# Mutational analysis of a nanobody designed against a *Megasphaera* cupin

The target was a cupin domain-containing protein from *Megasphaera*, possibly represented by a single domain. Its site combined largely nonpolar strand residues with adjoining loops, and the binder was a 113-residue nanobody. All structures and outcomes were computed, and none was verified experimentally.

Target sequence: MLVIPIGITLLLGQFVHNTYLLAALAAALPAPPSPSKVSAMLKHTKGAVFPVGTYNAGNVHHFTGDSYVAPLSQGKVPVADVTFVNGAHTYWHVHHGTSQTLLAVSGKGYYQIAGQAPQVLLPGQSVTIPKGIRHWHGAAPGQMFQHIAVMEPVQGAWTEWFIPVDEQLFQSLS

Starting nanobody: DVQLVESGGGLVQPGGSLRLSCAASESNFFRYTWAWYRQGPGEQRELVAVIDVLWSTKYADSVKGRFTISRDNAKNMVYLLMSNLRPEDTAVYYCNREDSEPWGQGTQVTVSS

Predicted complex (target, then binder):
């Protein structure tokens, strides 16, 4: 099981209950594929393949499905790629104080700004989500998707997470 | 051989502000998620704030809206800006790579009531 309790105080206060729940979920849910298997799966998609990195354990409660993060920059601009497996996607969220640019590199994805229709992201396409704008993004249903994320380097910026994407809406995407 | 040096603590009045700093001797600093923890008198160490490699952040409910975590990859620094401090924020504050050895000595924050 790649679910890692990150020492969140809420988890510690409910550790006994969360331990039983996590064990039950682990028994009911398949383990996330290894990064090397994910990389192999990406080679069957359209586009380039960037490093898959490591399982996104720190965000399992903010994403639907399995995702992976590879940091790409050690400079002043935060740059990483994110790989979404088999329709994985983020919950609704807001980047306060900073903007996020998504550069689609392989597979097929979507993003959606609150109040607008979902928009497809294919390799070679990009979008900038302005600061303070509620949105989600990830792979199309049943698809693989990898994008590069570039964040405006703003000190004091923070992320607010909301609810999962409506399942009926998500499954209606092609 | 990671060394963590926390600083910026001190004695403040309720409602005051402090900015904590963490200097990390870590050649792969940019590859890690960084966090601040605190340990109050007679309490267990608790997570306060987290910042990942894309500067996405999470906060304990008790500090949300009052504390801001940030990082500077060029300087290998993690910061915690604390505002509207309360007596219950009194603790030793530590930075860390998601609850792993080694720990620094921490920096004491005391909010007088």
């Amino acid at each position: 099981m790649l679910v890692i309790p990150i020492g969140i105080t809420l988890l510690l206060g409910q550790f006994v209950h969360n331990t039983y729940l996590l064990a039950a979920l682990a028994a009911a849910l398949p383990a996330p594929p290894s990064p090397s298997k994910v990389s192999a799966m990406l080679k069957h998609t359209k586009g380039a393949v960037f490093p898959v990195g490591t399982y996104n354990a720190g965000n399992v409660h903010h994403f639907t499905g399995d995702s992976y993060v590879a940091p790409l920059s050690q400079g002043k601009v935060p740059v990483a790629d994110v790989t979404f497996v088999n329709g994985a996607h983020t919950y609704w969220h807001v980047h306060h104080g900073t903007s996020q640019t998504l550069l689609a590199v392989s597979g097929k994805g979507y993003y959606q700004i609150a109040g607008q229709a979902p928009q497809v992201l294919l390799p070679g396409q990009s979008v900038t989500i302005p600061k303070g704008i509620r949105h989600w993004h990830g792979a199309a249903p049943g698809q693989m998707f990898q994008h590069i994320a570039v964040m405006e380097p703003v000190q004091g910026a923070w992320t607010e997470w909301f609810i999962p994407v409506d399942e009926q809406l998500f499954q209606s995407l092609s | 051989d990671v060394q963590l040096v926390e600083s910026g603590g001190g004695l403040v009045q309720p409602g005051g502000s402090l900015r904590l700093s963490c200097a990390a001797s870590e050649s792969n600093f940019f590859r890690y998620t960084w966090a601040w923890y605190r340990q109050g008198p007679g309490e267990q160490r608790e997570l306060v704030a987290v910042i990942d490699v894309l500067w996405s952040t999470k906060y304990a409910d008790s500090v949300k809206g009052r504390f801001t975590i940030s990082r500077d990859n060029a300087k290998n620094m993690v910061y915690l800006l604390m505002s509207n401090l309360r007596p219950e924020d009194t603790a030793v504050y530590y930075c860390n790579r998601e609850d792993s050895e080694p720990w620094g000595q921490g920096t004491q924050v005391t909010v007088s009531s």

Numbering runs sequentially along each chain, without an antibody scheme. The starting design served as the first lead, and each variant was built on and compared with the current lead.

## Val53→Ala

With Val53→Ala in CDR2, predicted binding came out weaker. Valine had rested against target Pro71, and the variant could not be placed reliably. Removing two methyl groups probably sacrificed useful nonpolar contact.

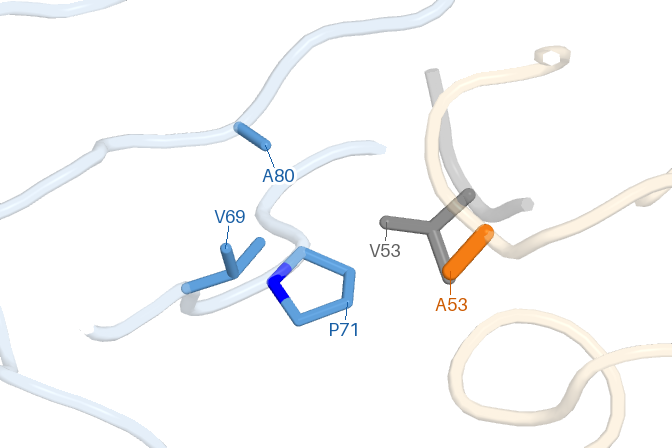
Val53→Ala near target Val69, Pro71 and Ala80, with the old side chain gray, the new one orange and target residues blue. Throughout, dashed lines are the polar contacts of just the one model drawn; some don't hold up in repeat predictions, and the text doesn't count them.

## Leu54→Phe

Leu54→Phe, also in CDR2, was predicted to reduce binding. Leucine had occupied a hydrophobic patch of target Pro78, Val79, Ala80, Ala149 and Met151. Phenylalanine gave no dependable pose, perhaps because its rigid ring fitted poorly.

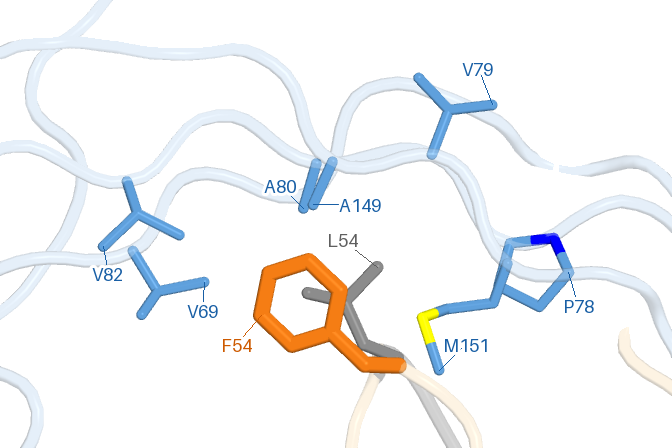
Leu54→Phe near target Pro78, Ala80 and Met151.

## Thr57→Tyr

After Thr57→Tyr in CDR2, the nanobody was expected to bind more loosely. Threonine had only grazed target Ala157 and Trp158. The variant's placement was uncertain, and there may have been no room for a ring.

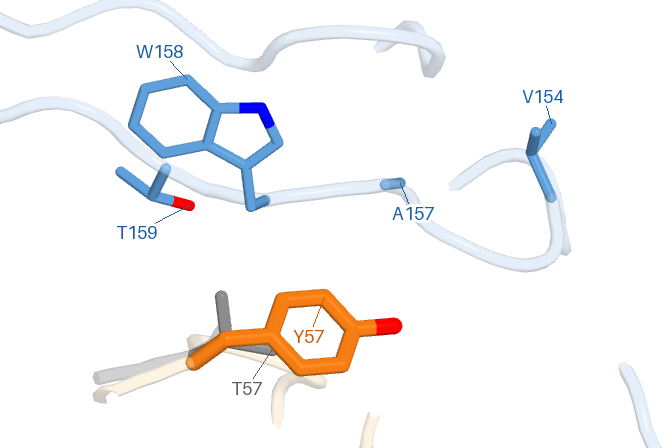
Thr57→Tyr near target Ala157, Trp158 and Thr159.

## Trp55→Gly

The CDR2 mutant Trp55→Gly showed diminished predicted binding. The indole had lain against target Pro78 and Pro153, and no convincing pose emerged without it. Aromatic rings pair well with proline, so its removal plausibly cost a favorable contact.

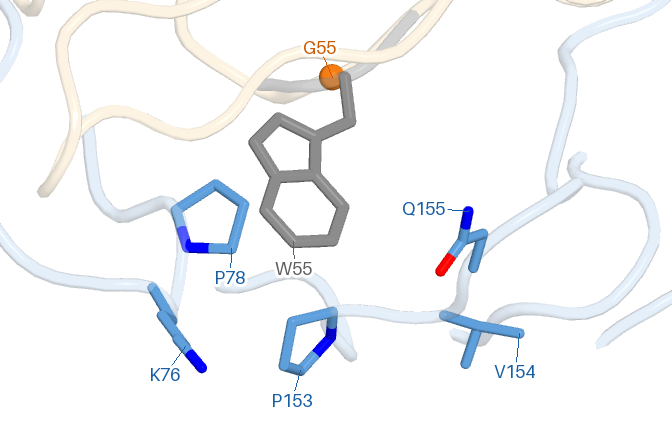
Trp55→Gly near target Pro78 and Pro153.

## Ser56→Pro

By the model's reckoning, Ser56→Pro in CDR2 made a weaker binder. Serine had hydrogen-bonded to target Thr159, whereas the variant had no reliable placement. Proline lacks an amide hydrogen and restricts the backbone, which may have distorted the loop.

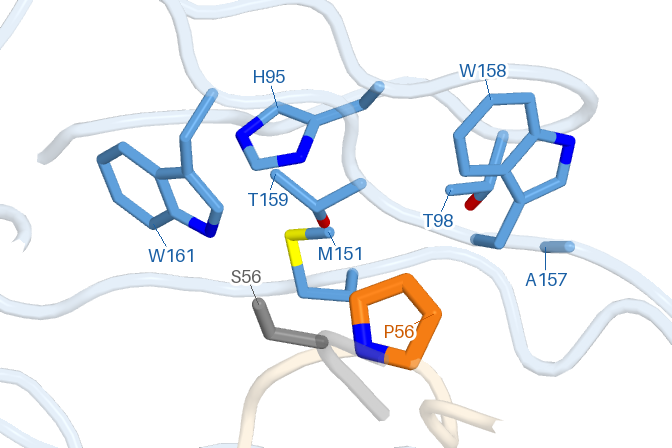
Ser56→Pro near target His95, Trp158 and Thr159.

## Arg31→Leu/Leu54→Ser

Introducing Arg31→Leu/Leu54→Ser gave looser modelled binding. CDR1 Arg31 had contacted target Pro71, and Leu54 the hydrophobic patch; the variant's pose was unresolved. A small polar serine seemed ill suited to that patch, although neither mutation was tested alone.

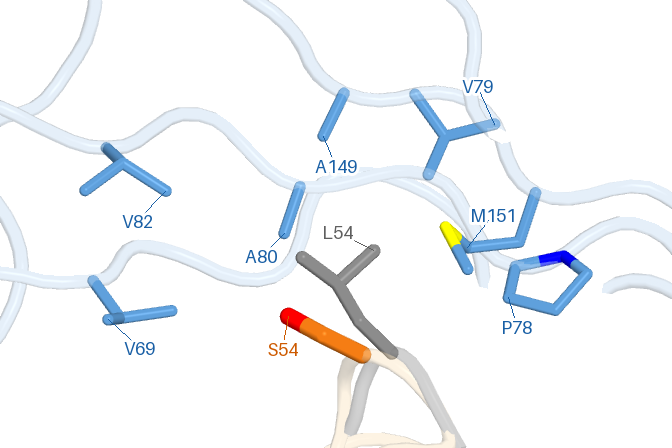
Leu54→Ser near target Pro78, Ala80 and Met151, with the variant laid onto the earlier pose.

## Asp52→Glu

With Asp52→Glu in CDR2, predicted binding fell below that of the current lead. Aspartate had made no consistent target contact, yet lengthening it left no trustworthy pose. The contacts did not explain this result.

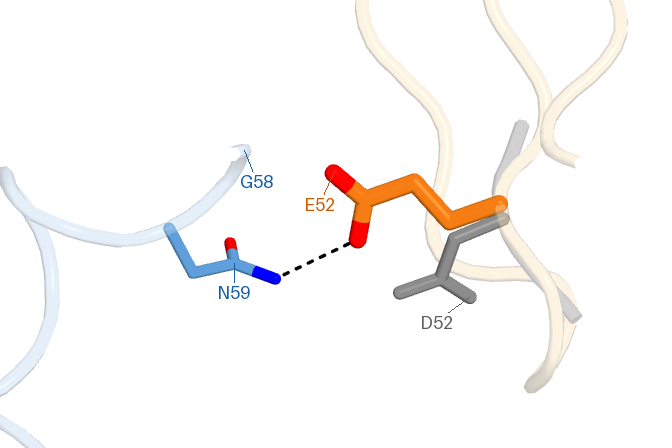
Asp52→Glu near target Gly58 and Asn59.

## Phe30→Asn/Glu98→Met

The prediction for Phe30→Asn/Glu98→Met was reduced binding. CDR1 Phe30 had covered target Pro71, Ser73 and Gln74, while CDR3 Glu98 had no lasting partner. The variant could not be positioned with confidence. Asparagine may have been too short, but the two effects were inseparable.

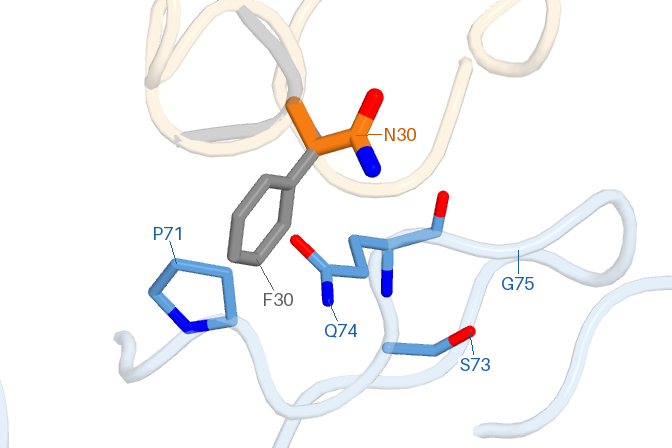
Phe30→Asn near target Pro71, Ser73 and Gln74, with the variant laid onto the earlier pose.

## Thr57→Gly

After Thr57→Gly, the nanobody was expected to bind more tightly, and this variant became the current lead. The pose shifted, and threonine's marginal contacts gave way to backbone-to-backbone hydrogen bonds with target Ala157 and Thr159. Binder Ser56 also gained a bond to the Thr159 backbone. Removing the side chain apparently let the main chains approach, consistent with the poorer result for tyrosine.

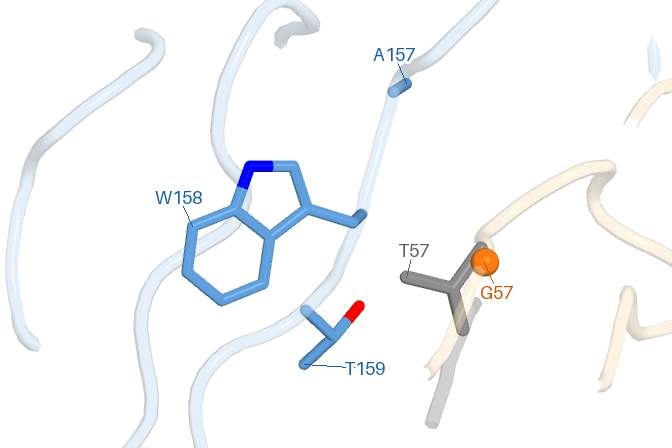
Thr57→Gly near target Ala157, Trp158 and Thr159.

## Lys58→Glu

The CDR2 mutant Lys58→Glu showed enhanced predicted binding and was carried forward. Lysine, originally bonded to the backbone of target Gly58, only brushed target His62 in the current lead. In a shifted pose, glutamate contacted target Phe15 and His62 and hydrogen-bonded to the latter, which plausibly explained the gain.

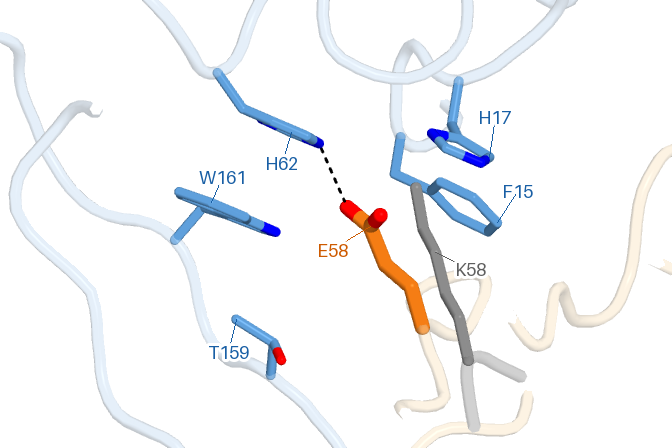
Lys58→Glu near target Phe15 and His62.

## Leu54→Asn/Trp55→Met/Glu98→Asn

By the model's reckoning, Leu54→Asn/Trp55→Met/Glu98→Asn was a far weaker binder. Leu54 had filled the hydrophobic patch, Trp55 had met target Lys76, Pro78 and Pro153, and Glu98 had skimmed target Gly58. No credible pose remained. Disturbing two neighboring nonpolar anchors together was a likely cause.

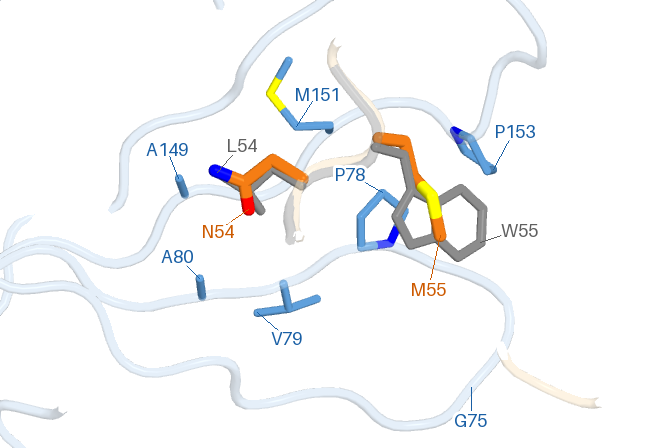
Leu54→Asn/Trp55→Met near target Pro78, Met151 and Pro153, with the variant laid onto the earlier pose.

## Leu54→Met/Asp99→Asn/Ser100→Phe

Introducing Leu54→Met/Asp99→Asn/Ser100→Phe loosened modelled binding. Methionine kept leucine's contacts and added target Ala149 and Val150, while CDR3 positions 99 and 100 had no stable partners before or after. However, binder Arg31 lost target Pro71, and Glu58 no longer nestled against target His62. These losses may have outweighed the broader local contact.

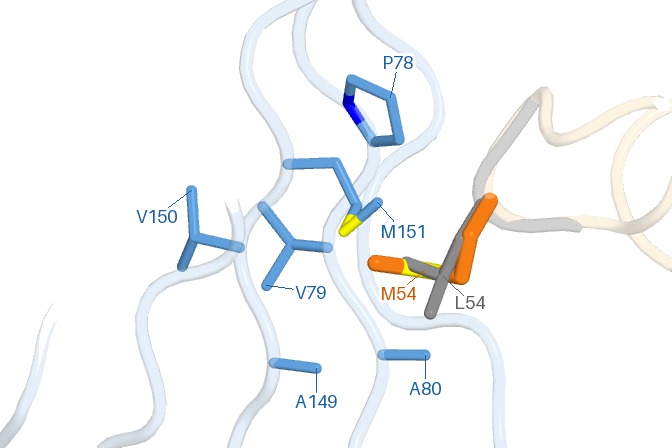
Leu54→Met near target Ala149, Val150 and Met151.

## Glu58→Ser

With Glu58→Ser, predicted binding came out weaker. The pose moved, and serine only skirted target Thr159 and Trp161. It was probably too short to preserve glutamate's contacts with target Phe15 and His62.

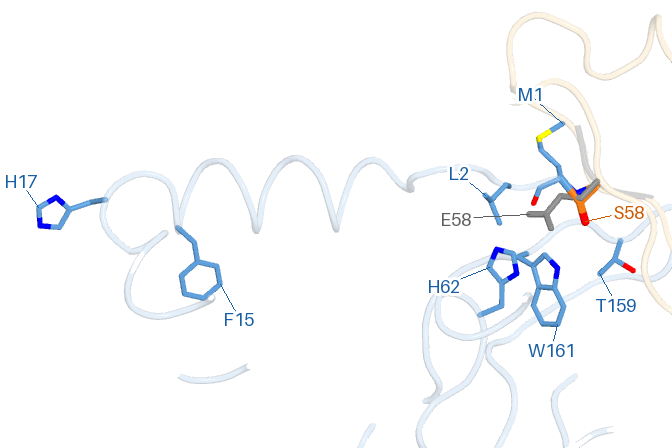
Glu58→Ser near target Phe15, His62 and Trp161.

## Trp55→Gly/Glu58→Asp/Glu98→Ile

Trp55→Gly/Glu58→Asp/Glu98→Ile was predicted to reduce binding. Glycine gave up tryptophan's contacts and merely grazed target Ala157. Aspartate retained the hydrogen bond to target His62 but not the close fit against it and Phe15, and isoleucine found no regular partner. As the pose shifted, binder Val53 left target Pro71. The loss echoed Trp55→Gly alone, although the other mutations may have contributed.

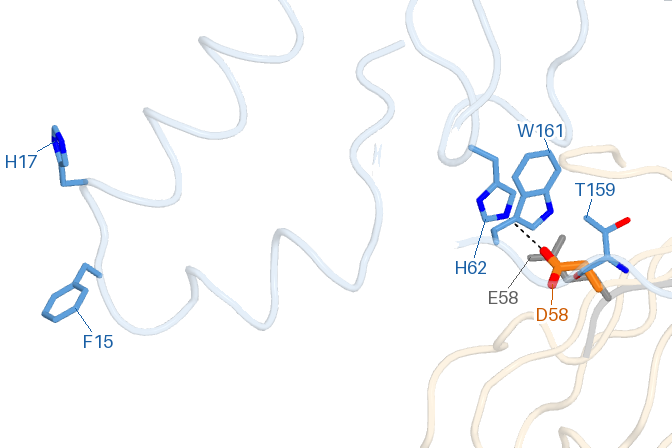
Glu58→Asp near target Phe15 and His62.

## Phe30→Gln/Asp99→Val/Ser100→Tyr

After Phe30→Gln/Asp99→Val/Ser100→Tyr, the nanobody was expected to bind more loosely. Glutamine kept target Pro71 but lost Ser73 and Gln74, and positions 99 and 100 remained unengaged. In the altered pose, binder Val53 exchanged target Pro71 for Val69, Trp55 lost target Pro153, and Glu98 bonded to the backbone of target Gly58. Reduced coverage of the target loop was one possible cause.

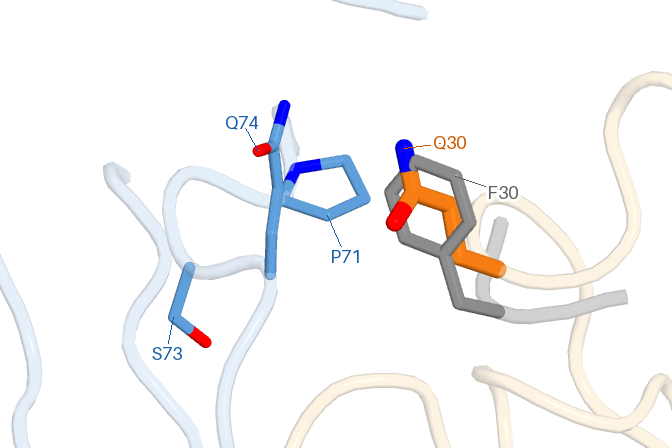
Phe30→Gln near target Pro71, Ser73 and Gln74.

## Arg31→Phe/Val53→Phe/Glu58→Leu

The mutant Arg31→Phe/Val53→Phe/Glu58→Leu showed greatly diminished predicted binding and no settled pose. Two rings may have crowded target Pro71, which Arg31 and Val53 had both contacted, and leucine could not reproduce glutamate's hydrogen bond to target His62. No single mutation could be blamed.

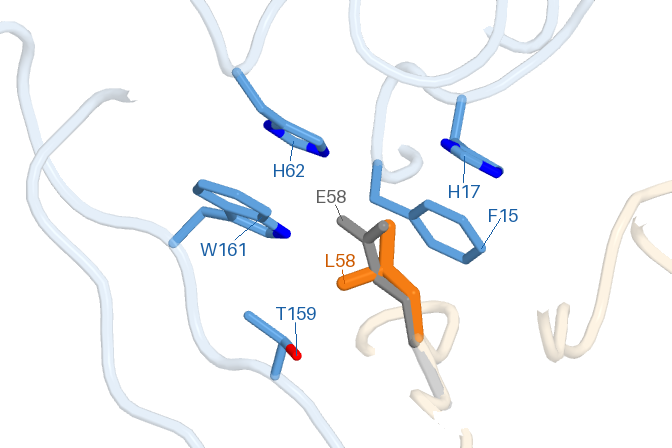
Glu58→Leu near target Phe15 and His62, with the variant laid onto the earlier pose.

## Phe30→Arg/Ser56→Met/Glu98→Tyr

By the model's reckoning, Phe30→Arg/Ser56→Met/Glu98→Tyr was a far stronger binder, and it became the current lead. Methionine traded serine's hydrogen bonds to target Thr159 for contacts with target His95, Thr98, Met151, Ala157 and Trp158. Arginine retained target Pro71 and Gln74, and tyrosine lay against target Gly58, which glutamate had scarcely reached. With the shift in pose, binder Val53 gained target Val69, while Trp55 lost target Pro153. Filling a recess with flexible, nonpolar methionine offered an attractive explanation, but no variant isolated it.

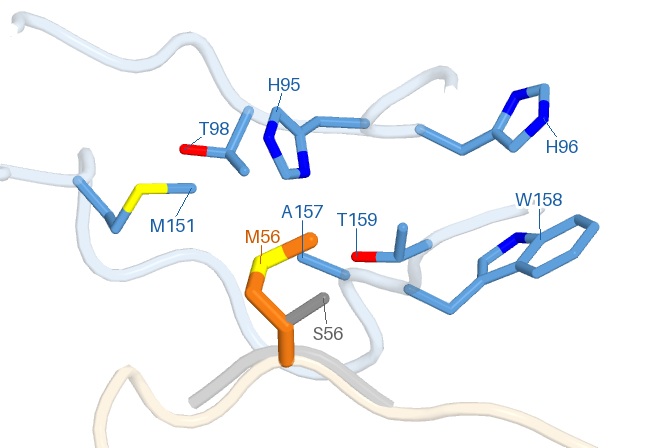
Ser56→Met near target His95, Thr98, Met151 and Trp158.

## Arg31→Gly/Glu58→Arg

Introducing Arg31→Gly/Glu58→Arg tightened modelled binding, and both mutations were retained. Position 31 exchanged its contact with target Pro71 for a backbone hydrogen bond to target Thr54, which binder Tyr32 now also met. Glutamate had bonded to target His62 and contacted Trp161; arginine stayed against His62 and bonded to the backbone of target Gly58. Either mutation could have driven the gain, but position 58 evidently did not require a negative charge.

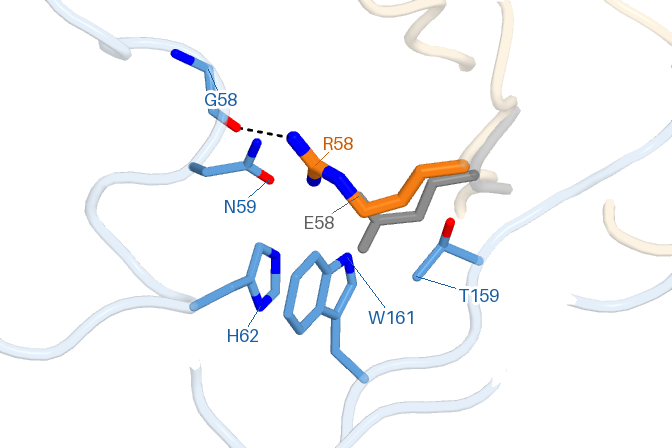
Glu58→Arg near target Gly58 and His62.

## The best design and the target's preferences

This last variant was the best overall, with a confidently modelled interface and far stronger predicted binding than the starting nanobody. It carried Phe30→Arg/Arg31→Gly/Ser56→Met/Thr57→Gly/Lys58→Arg/Glu98→Tyr.

Final nanobody: DVQLVESGGGLVQPGGSLRLSCAASESNFRGYTWAWYRQGPGEQRELVAVIDVLWMGRYADSVKGRFTISRDNAKNMVYLLMSNLRPEDTAVYYCNRYDSEPWGQGTQVTVSS

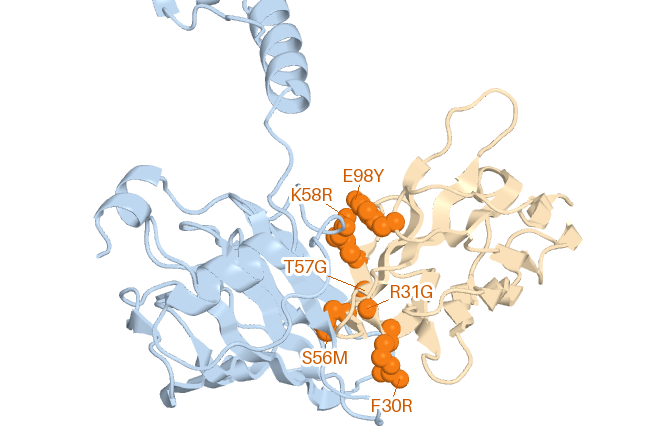
The final complex, with the target pale blue, the binder pale orange and side chains differing from the start as orange spheres.

The predictions favored a nonpolar CDR2 core: valine at 53 against target Val69 and Pro71, leucine at 54 in the patch around target Ala80, tryptophan at 55 against target Pro78 and Pro153, and methionine at 56 beside target His95 and Trp158. Glycine at 57 allowed backbone pairing with target Ala157 and Thr159. Position 58 favored a long polar side chain fitting against target His62, with glutamate or arginine serving.

At the periphery, the favored design placed arginine at 30 along target Pro71 to Gln74, glycine at 31 by target Thr54, and tyrosine at 98 over target Ala57 and Gly58. These choices, like Met56 and Arg58, were supported only in combination.

The predictions argued against shrinking Val53 or Trp55, replacing Leu54, lengthening Asp52, or introducing proline at 56, a bulky ring at 57 or a short side chain at 58. Mutations at 99 and 100 created no steady target contact and appeared only in variants predicted to bind more weakly.